Researcher: A tryptophan sits on one strand of this site, which also offers valines, isoleucines and arginines. The target is a pyridoxamine 5'-phosphate oxidase family protein from Streptomyces, and the binder is a nanobody, numbered sequentially rather than by an antibody scheme.

The target sequence is: MLRCRSLLSTHEVGRLAVPADSGPVVVPVDYSIVEGGIVFRTAPGTTPAQADGHQVAFEADRIDEAFSEGWSVLVRGPATTVTDPDEVARLEEQAYSAPWAGGRRDLWLRIEPVAVTGRRITVA

The starting nanobody is: QLQLVESGGGLVQAGGSMRLSCAASGTILLYAVGWHRQAPGKQRELVAKIFPDDIDYDDSVKGRFTISRDNTKNTVYLQMNSLKVEDTAVYYCAATNVLNPGDTYWGQGTQVTVSS

Predicted complex (target, then binder):
Amino acid sequence: MLRCRSLLSTHEVGRLAVPADSGPVVVPVDYSIVEGGIVFRTAPGTTPAQADGHQVAFEADRIDEAFSEGWSVLVRGPATTVTDPDEVARLEEQAYSAPWAGGRRDLWLRIEPVAVTGRRITVA
Amino acid sequence: QLQLVESGGGLVQAGGSMRLSCAASGTILLYAVGWHRQAPGKQRELVAKIFPDDIDYDDSVKGRFTISRDNTKNTVYLQMNSLKVEDTAVYYCAATNVLNPGDTYWGQGTQVTVSS
Repeated sequence: MLRCRSLLSTHEVGRLAVPADSGPVVVPVDYSIVEGGIVFRTAPGTTPAQADGHQVAFEADRIDEAFSEGWSVLVRGPATTVTDPDEVARLEEQAYSAPWAGGRRDLWLRIEPVAVTGRRITVA
Repeated sequence: QLQLVESGGGLVQAGGSMRLSCAASGTILLYAVGWHRQAPGKQRELVAKIFPDDIDYDDSVKGRFTISRDNTKNTVYLQMNSLKVEDTAVYYCAATNVLNPGDTYWGQGTQVTVSS
């Protein structure tokens, strides 16, 4: 009997759309919701880090295959790097943190939602 | 983290109207917000739920109740028209983060009493 692996997810994963020279790039990010914002951790020089200072789009969804339904949520808003040490400390307490970063300094980015759209997915 | 406060309940005659409000302590942009009710001796039941692009109603209230939201005030409303004695219950506001579906917050409830 096969185990359902989807029941074992410990992270929420979304898709971040970042403007780039040749058009938008979409990358996965592990995200958390803190104080009404979407936060994620990345390393300097990565595509997610390039979101700093831009209006971005962020999408997450969940499909419940047992009931043939789900939802998709699209969030748009500015992304900024979190630099205030008190805010960083709160993020490290409240959000998922993986201090296993190979000695590199980690950046926290926050997306402030200014527009949210969503649709329910129903399989007929 | 998110606190919800219901208001607007009270006594009303059958056939009357009443508007409930659910005020949140922070932004509700990322939340699906719903109204539940619990009559004495009964289980709590969903009445209406609103997400920015989707609204669901229980069949027993369709055409009589209207849910709406004001994101600038972080408030969700339940307009209740053509009230019946059977609508008598404590009405609770609940908010579920759509990006973290396990996070649900509840208000303390407001009593609605419909007299014949």

Modeller: Every structure and effect here is computed, resting on how a model rates a predicted interface, and none is measured. At the start, the binder's CDR1 leucines lie against target Pro113 and Val116, its CDR2 aspartates pair with target Arg120, and CDR3 reaches target Tyr31, Ile33 and Val73. Each design changes the parent sequence, meaning the best so far.

Researcher: What does changing glycine 102 to glutamate do?

Modeller: Predicted binding stays about the same. This CDR3 glycine has no consistent contact, and glutamate only grazes target Ser6 and Ser9. The position seems peripheral, and the parent sequence keeps glycine.

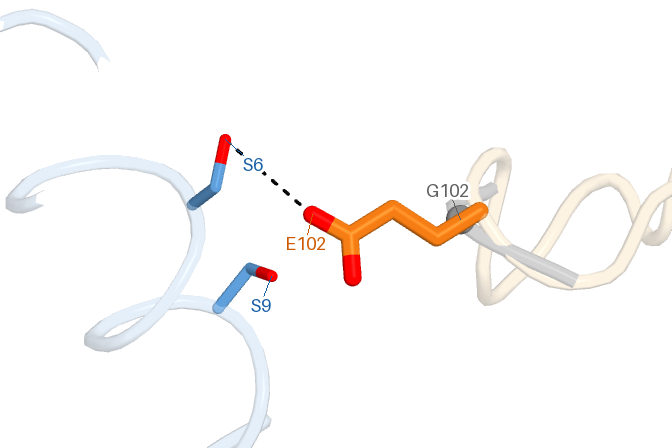
Glycine 102 to glutamate near target Ser6 and Ser9, with the old residue gray, the new one orange and the target's residues blue. Only one of the repeated predictions is pictured each time, with dashes for its possible hydrogen bonds; the text follows the consensus of the predictions, so the two can differ.

Researcher: And leucine 30 to glycine, in CDR1?

Modeller: That is predicted to weaken binding greatly. Leucine rests against target Ile33, Pro113 and Val116, whereas with glycine the binder cannot be placed reliably. Removing the side chain probably leaves this hydrophobic patch uncovered and may loosen the loop.

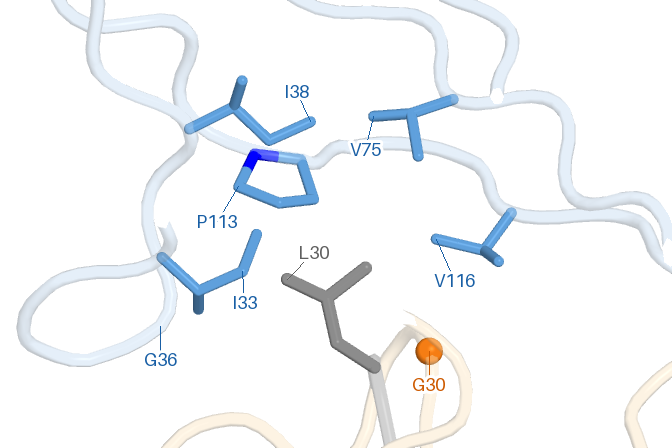
Leucine 30 to glycine, with target Ile33, Ile38, Pro113 and Val116.

Researcher: How about leucine 99 to methionine, in CDR3?

Modeller: The design is predicted to bind far more weakly. Leucine nestles among target Tyr31, Ile33, Ile38, Phe58 and Val73, and its backbone hydrogen-bonds to that tyrosine. Methionine yields no trustworthy arrangement. Since it is also hydrophobic, leucine's branched shape may be what matters.

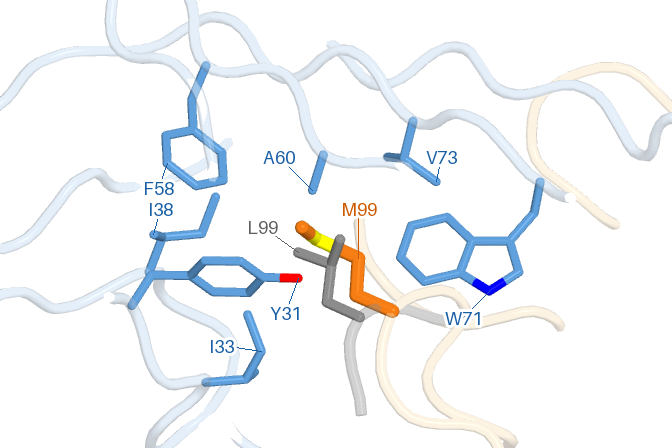
Leucine 99 to methionine among target Tyr31, Ile33, Ile38, Phe58 and Val73.

Researcher: What comes of alanine 32 to glutamate?

Modeller: It is predicted to strengthen binding, and this design becomes the parent sequence. The CDR1 alanine has no lasting contact, while glutamate forms a salt bridge with target Arg120, which binder Asp56 gives up. Binder Asp54 and Val98 now meet target Trp71, binder Phe51 trades target Gly118 for Val116, and binder Asp53 leaves target Thr117. The gain could come from the new charge pair, the shifted packing or both.

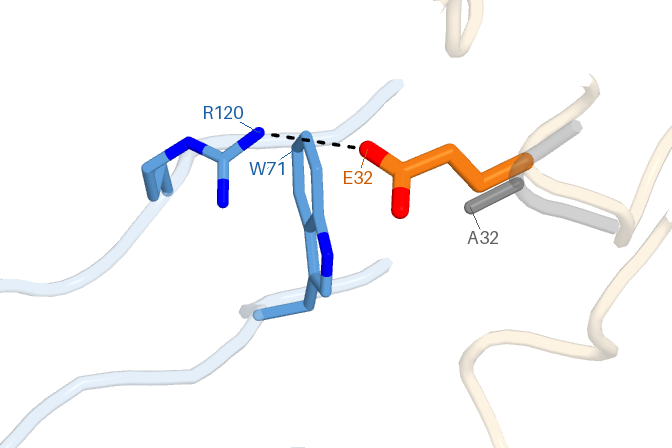
Alanine 32 to glutamate, with target Trp71 and Arg120.

Researcher: Staying in CDR1, what about threonine 27 to leucine?

Modeller: Weaker binding is predicted. Threonine only brushes target Gly36, while leucine settles against it and binder Leu30 gains contact with target Ile33. The added packing does not explain the loss, and threonine stays.

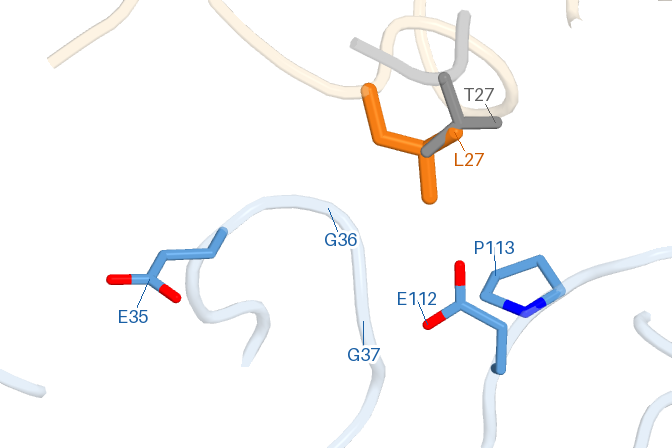
Threonine 27 to leucine beside target Glu35, Gly36 and Gly37.

Researcher: How does asparagine 100 to tryptophan fare?

Modeller: This design is predicted to bind more weakly. The CDR3 asparagine lies against target Ile33, and tryptophan extends that contact to target Glu12 and Ser32. Covering more surface is not enough, perhaps because the large ring strains the loop or shields the glutamate from water.

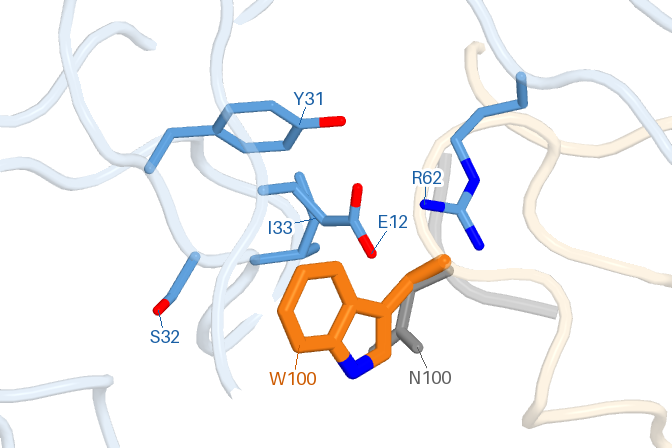
Asparagine 100 to tryptophan, with target Glu12, Ser32 and Ile33.

Researcher: What happens with leucine 30 to histidine?

Modeller: Binding is predicted to weaken sharply. In this parent sequence, leucine touches target Ile38, Pro113 and Val116, but with histidine the placement of the binder is uncertain. Taken with glycine, this suggests the patch needs nonpolar bulk that a polar ring cannot supply.

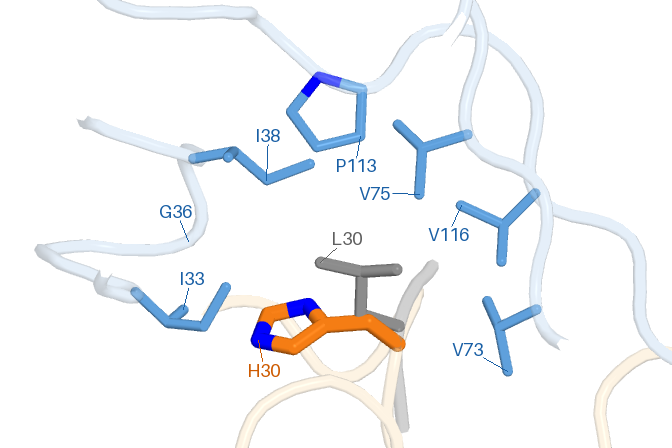
Leucine 30 to histidine near target Ile33, Ile38, Pro113 and Val116.

Researcher: And next door, leucine 29 to glutamate?

Modeller: The change is predicted to weaken binding severely. Leucine covers target Pro113, Val114 and Val116, and the glutamate design has no dependable bound structure. A carboxylate would probably lose water there without finding a positive partner.

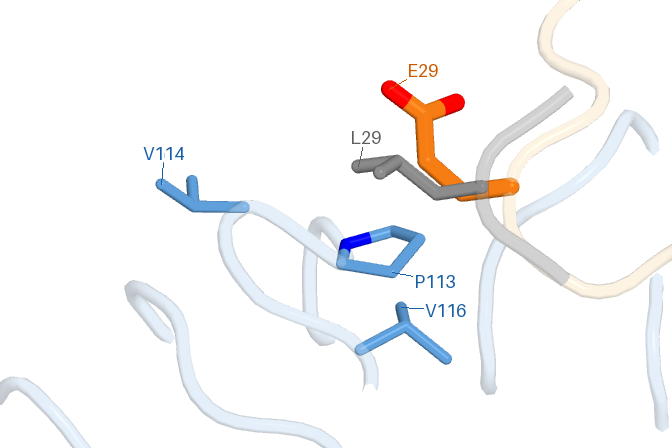
Leucine 29 to glutamate, with target Pro113, Val114 and Val116.

Researcher: What about proline 101 to tyrosine?

Modeller: It is predicted to weaken binding. Proline sits against target Arg62, whereas tyrosine only skims that arginine and target Trp71. The larger residue makes looser contact, and proline's rigidity may also help shape CDR3.

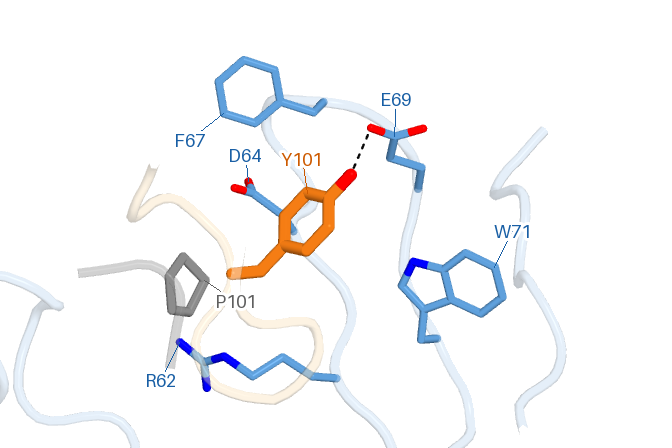
Proline 101 to tyrosine near target Arg62 and Trp71.

Researcher: In CDR2, what does phenylalanine 51 to isoleucine do?

Modeller: That design is predicted to bind much more weakly. Phenylalanine spans target Trp71, Val73 and Val116, while isoleucine leaves the model without a convincing complex. A shorter, branched side chain probably cannot match the reach and flat face of the ring.

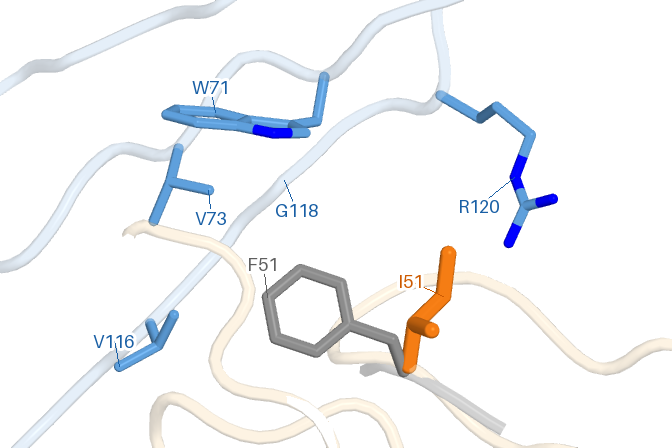
Phenylalanine 51 to isoleucine, with target Trp71, Val73 and Val116.

Researcher: And proline 52 to glutamine?

Modeller: Predicted binding is essentially unchanged, so the parent sequence stands. Both residues contact target Val116, although binder Leu29 loses its own contact with that valine. The proline ring appears dispensable at this CDR2 position.

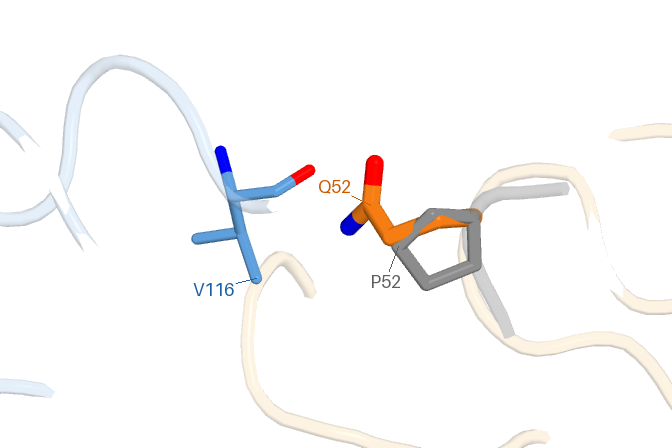
Proline 52 to glutamine beside target Val116.

Researcher: What about proline 52 to alanine?

Modeller: This design is predicted to bind more tightly, and alanine joins Glu32 in the parent sequence. The residue's contact moves from target Val116 to Thr117, and binder Glu32 now also leans on target Trp71. A small residue without proline's backbone constraint may let CDR2 settle better along the strand.

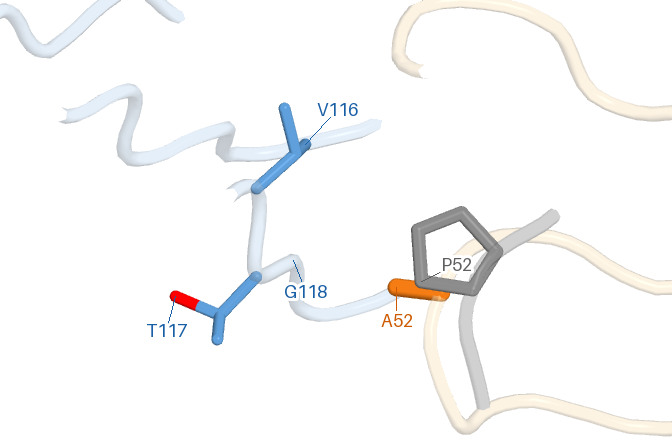
Proline 52 to alanine along target Val116, Thr117 and Gly118.

Researcher: How does asparagine 97 to leucine turn out?

Modeller: The change is predicted to strengthen binding and is carried forward. The CDR3 asparagine scarcely reaches target Ile33, whereas leucine lies against it, a plausible hydrophobic match. Binder Leu30 gains target Ile33 and Ile38, and binder Thr27 closes on target Gly36. The gain comes even though binder Glu32 loses both target Trp71 and its salt bridge to Arg120, and binder Val98 loses target Val73.

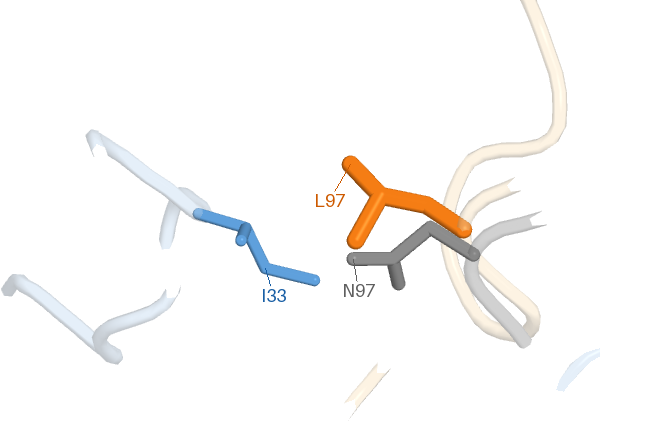
Asparagine 97 to leucine beside target Ile33.

Researcher: What does leucine 29 to methionine give?

Modeller: About the same predicted binding, so leucine remains. Methionine keeps the contacts with target Pro113, Val114 and Val116 and adds Ala115. Unlike binder position 99, this spot seems to accept a flexible nonpolar chain.

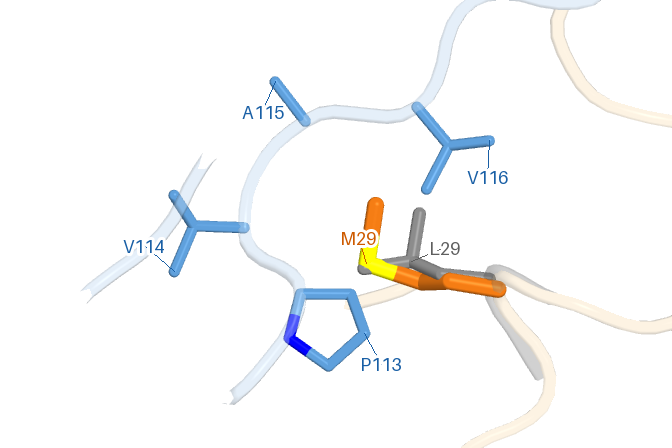
Leucine 29 to methionine, with target Pro113, Val114, Ala115 and Val116.

Researcher: And leucine 99 to phenylalanine?

Modeller: Much weaker binding is predicted. Leucine now touches target Tyr31, Ile33, Ala60, Asp61 and Val73, and the ring exchanges Asp61 for target Phe58 and Trp71. Binder Ala52 gains target Val116, but binder Leu30 loses target Ile38 and Val116, and binder Phe51 loses target Trp71. The extra bulk may pry these other anchors away.

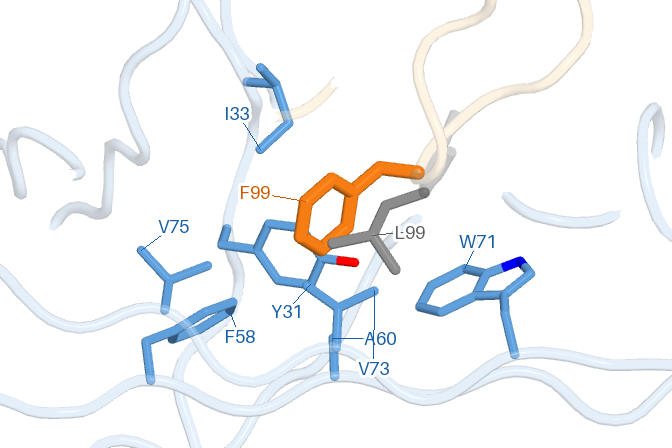
Leucine 99 to phenylalanine among target Tyr31, Ile33, Phe58, Trp71 and Val73.

Researcher: What about its neighbour, valine 98 to threonine?

Modeller: The design is predicted to bind more weakly. Valine rests on target Trp71, while threonine makes only glancing contact with target Arg62 and Val73. Packing also disappears between binder Leu30 and target Val116, and between binder Asp54 and target Arg120. The side chains are similar in shape, so a hydroxyl probably suits the tryptophan's surface less well than a methyl does.

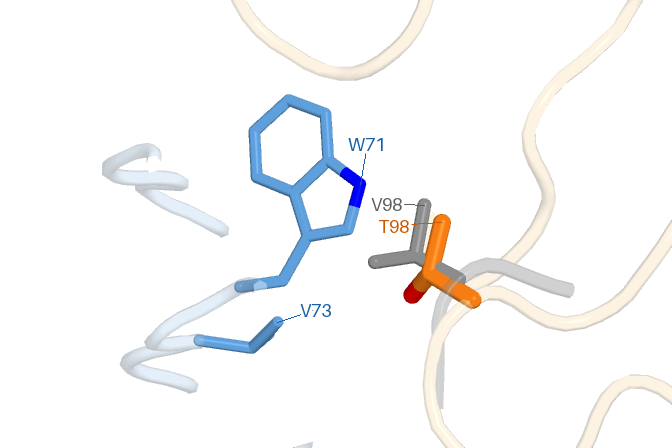
Valine 98 to threonine, with target Trp71 and Val73.

Researcher: How about leucine 29 to phenylalanine?

Modeller: That is predicted to weaken binding. Both side chains meet target Pro113, Val114 and Val116, so the contacts offer no explanation. A rigid ring may fit less comfortably than leucine or methionine.

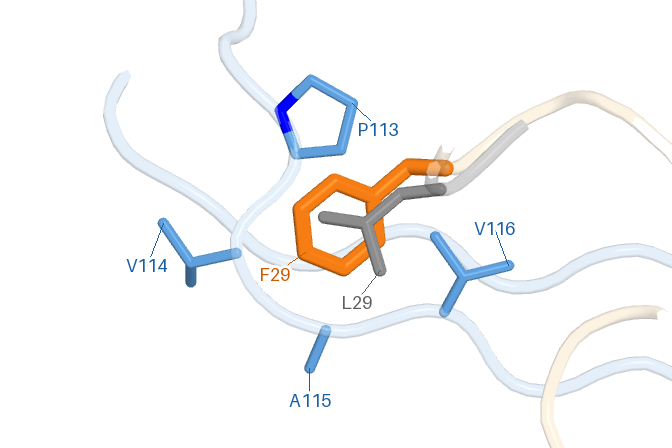
Leucine 29 to phenylalanine beside target Pro113, Val114 and Val116.

Researcher: What follows from alanine 52 to tryptophan?

Modeller: Binding is predicted to weaken. Tryptophan retains alanine's contact with target Thr117 and adds Gly118. Binder Glu32 recovers its salt bridge to target Arg120, but binder Asp54 stops packing against that arginine. The bulky ring may shift CDR2 at a cost the salt bridge cannot repay.

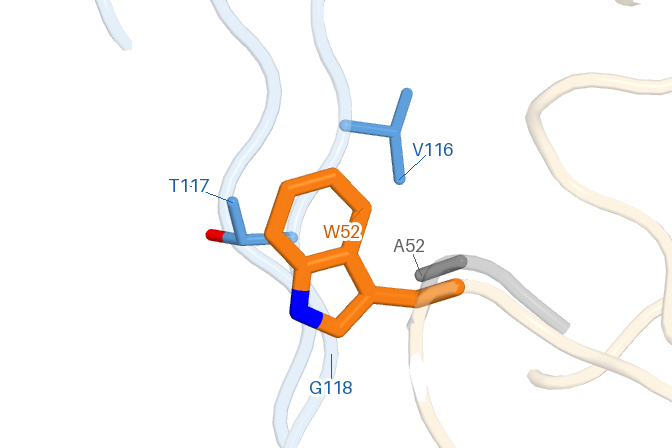
Alanine 52 to tryptophan along target Val116, Thr117 and Gly118.

Researcher: And leucine 97 to arginine?

Modeller: This design is predicted to bind more weakly. Arginine still contacts target Ile33, and binder Asn100 joins it, but binder Leu99 loses that isoleucine and binder Leu30 loses target Ile38. A long, charged side chain seems to disturb the surrounding hydrophobic cluster.

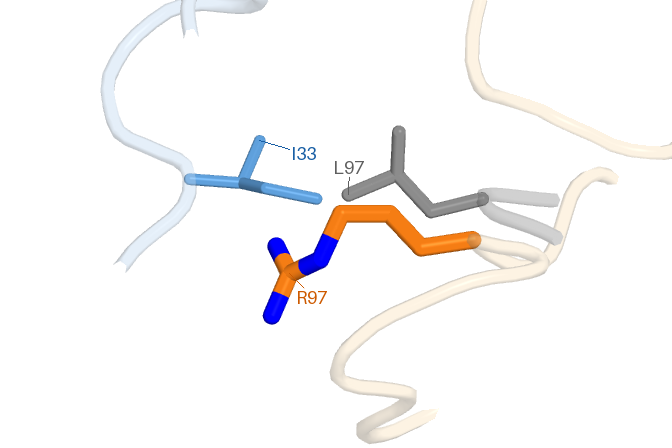
Leucine 97 to arginine beside target Ile33.

Researcher: Which design comes out best overall?

Modeller: The one combining alanine 32 to glutamate, proline 52 to alanine and asparagine 97 to leucine. It is predicted to bind far more tightly than the start, though confidence in its interface is moderate.

Its sequence is: QLQLVESGGGLVQAGGSMRLSCAASGTILLYEVGWHRQAPGKQRELVAKIFADDIDYDDSVKGRFTISRDNTKNTVYLQMNSLKVEDTAVYYCAATLVLNPGDTYWGQGTQVTVSS

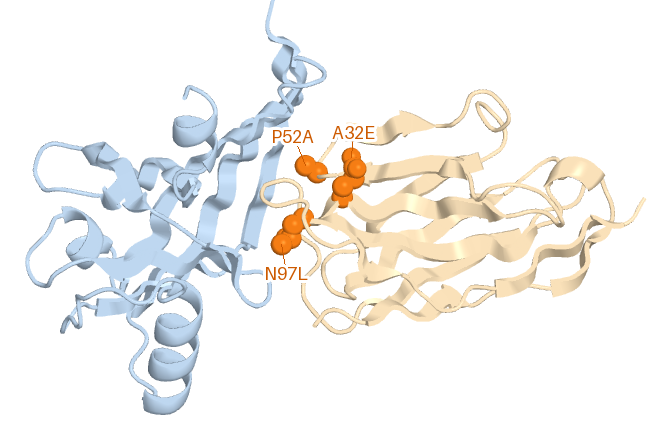
The whole final complex, with the target pale blue, the binder pale orange and the side chains that differ from the start as orange spheres.

Researcher: So what does this target want from a binder?

Modeller: The predictions favor closely fitted nonpolar side chains. Binder Leu29 and Leu30 cover the patch around target Pro113 and Val116, Phe51 spans target Trp71, Val73 and Val116, and Leu99 sits among target Tyr31, Ile33 and Val73. Of these anchors, position 29 tolerates methionine. In support, they favor leucine at 97 against target Ile33, valine at 98 against target Trp71, proline at 101 against target Arg62, and a small alanine at 52.

Acidic residues appear to suit the area around target Arg120. Binder Asp54 and Asp56 pair with it in the final design, although the like-charged binder Lys49 lies close by. Glutamate at 32 helps when introduced, but its salt bridge does not persist, so its final role is uncertain.

The predictions argue against stripping the anchors or making them polar, and against assuming that hydrophobic residues are interchangeable, especially at binder positions 51 and 99. They also disfavor arginine at 97, threonine at 98, leucine at 27 and aromatic rings at 29, 52, 100 or 101, even where the larger side chain touches more of the target.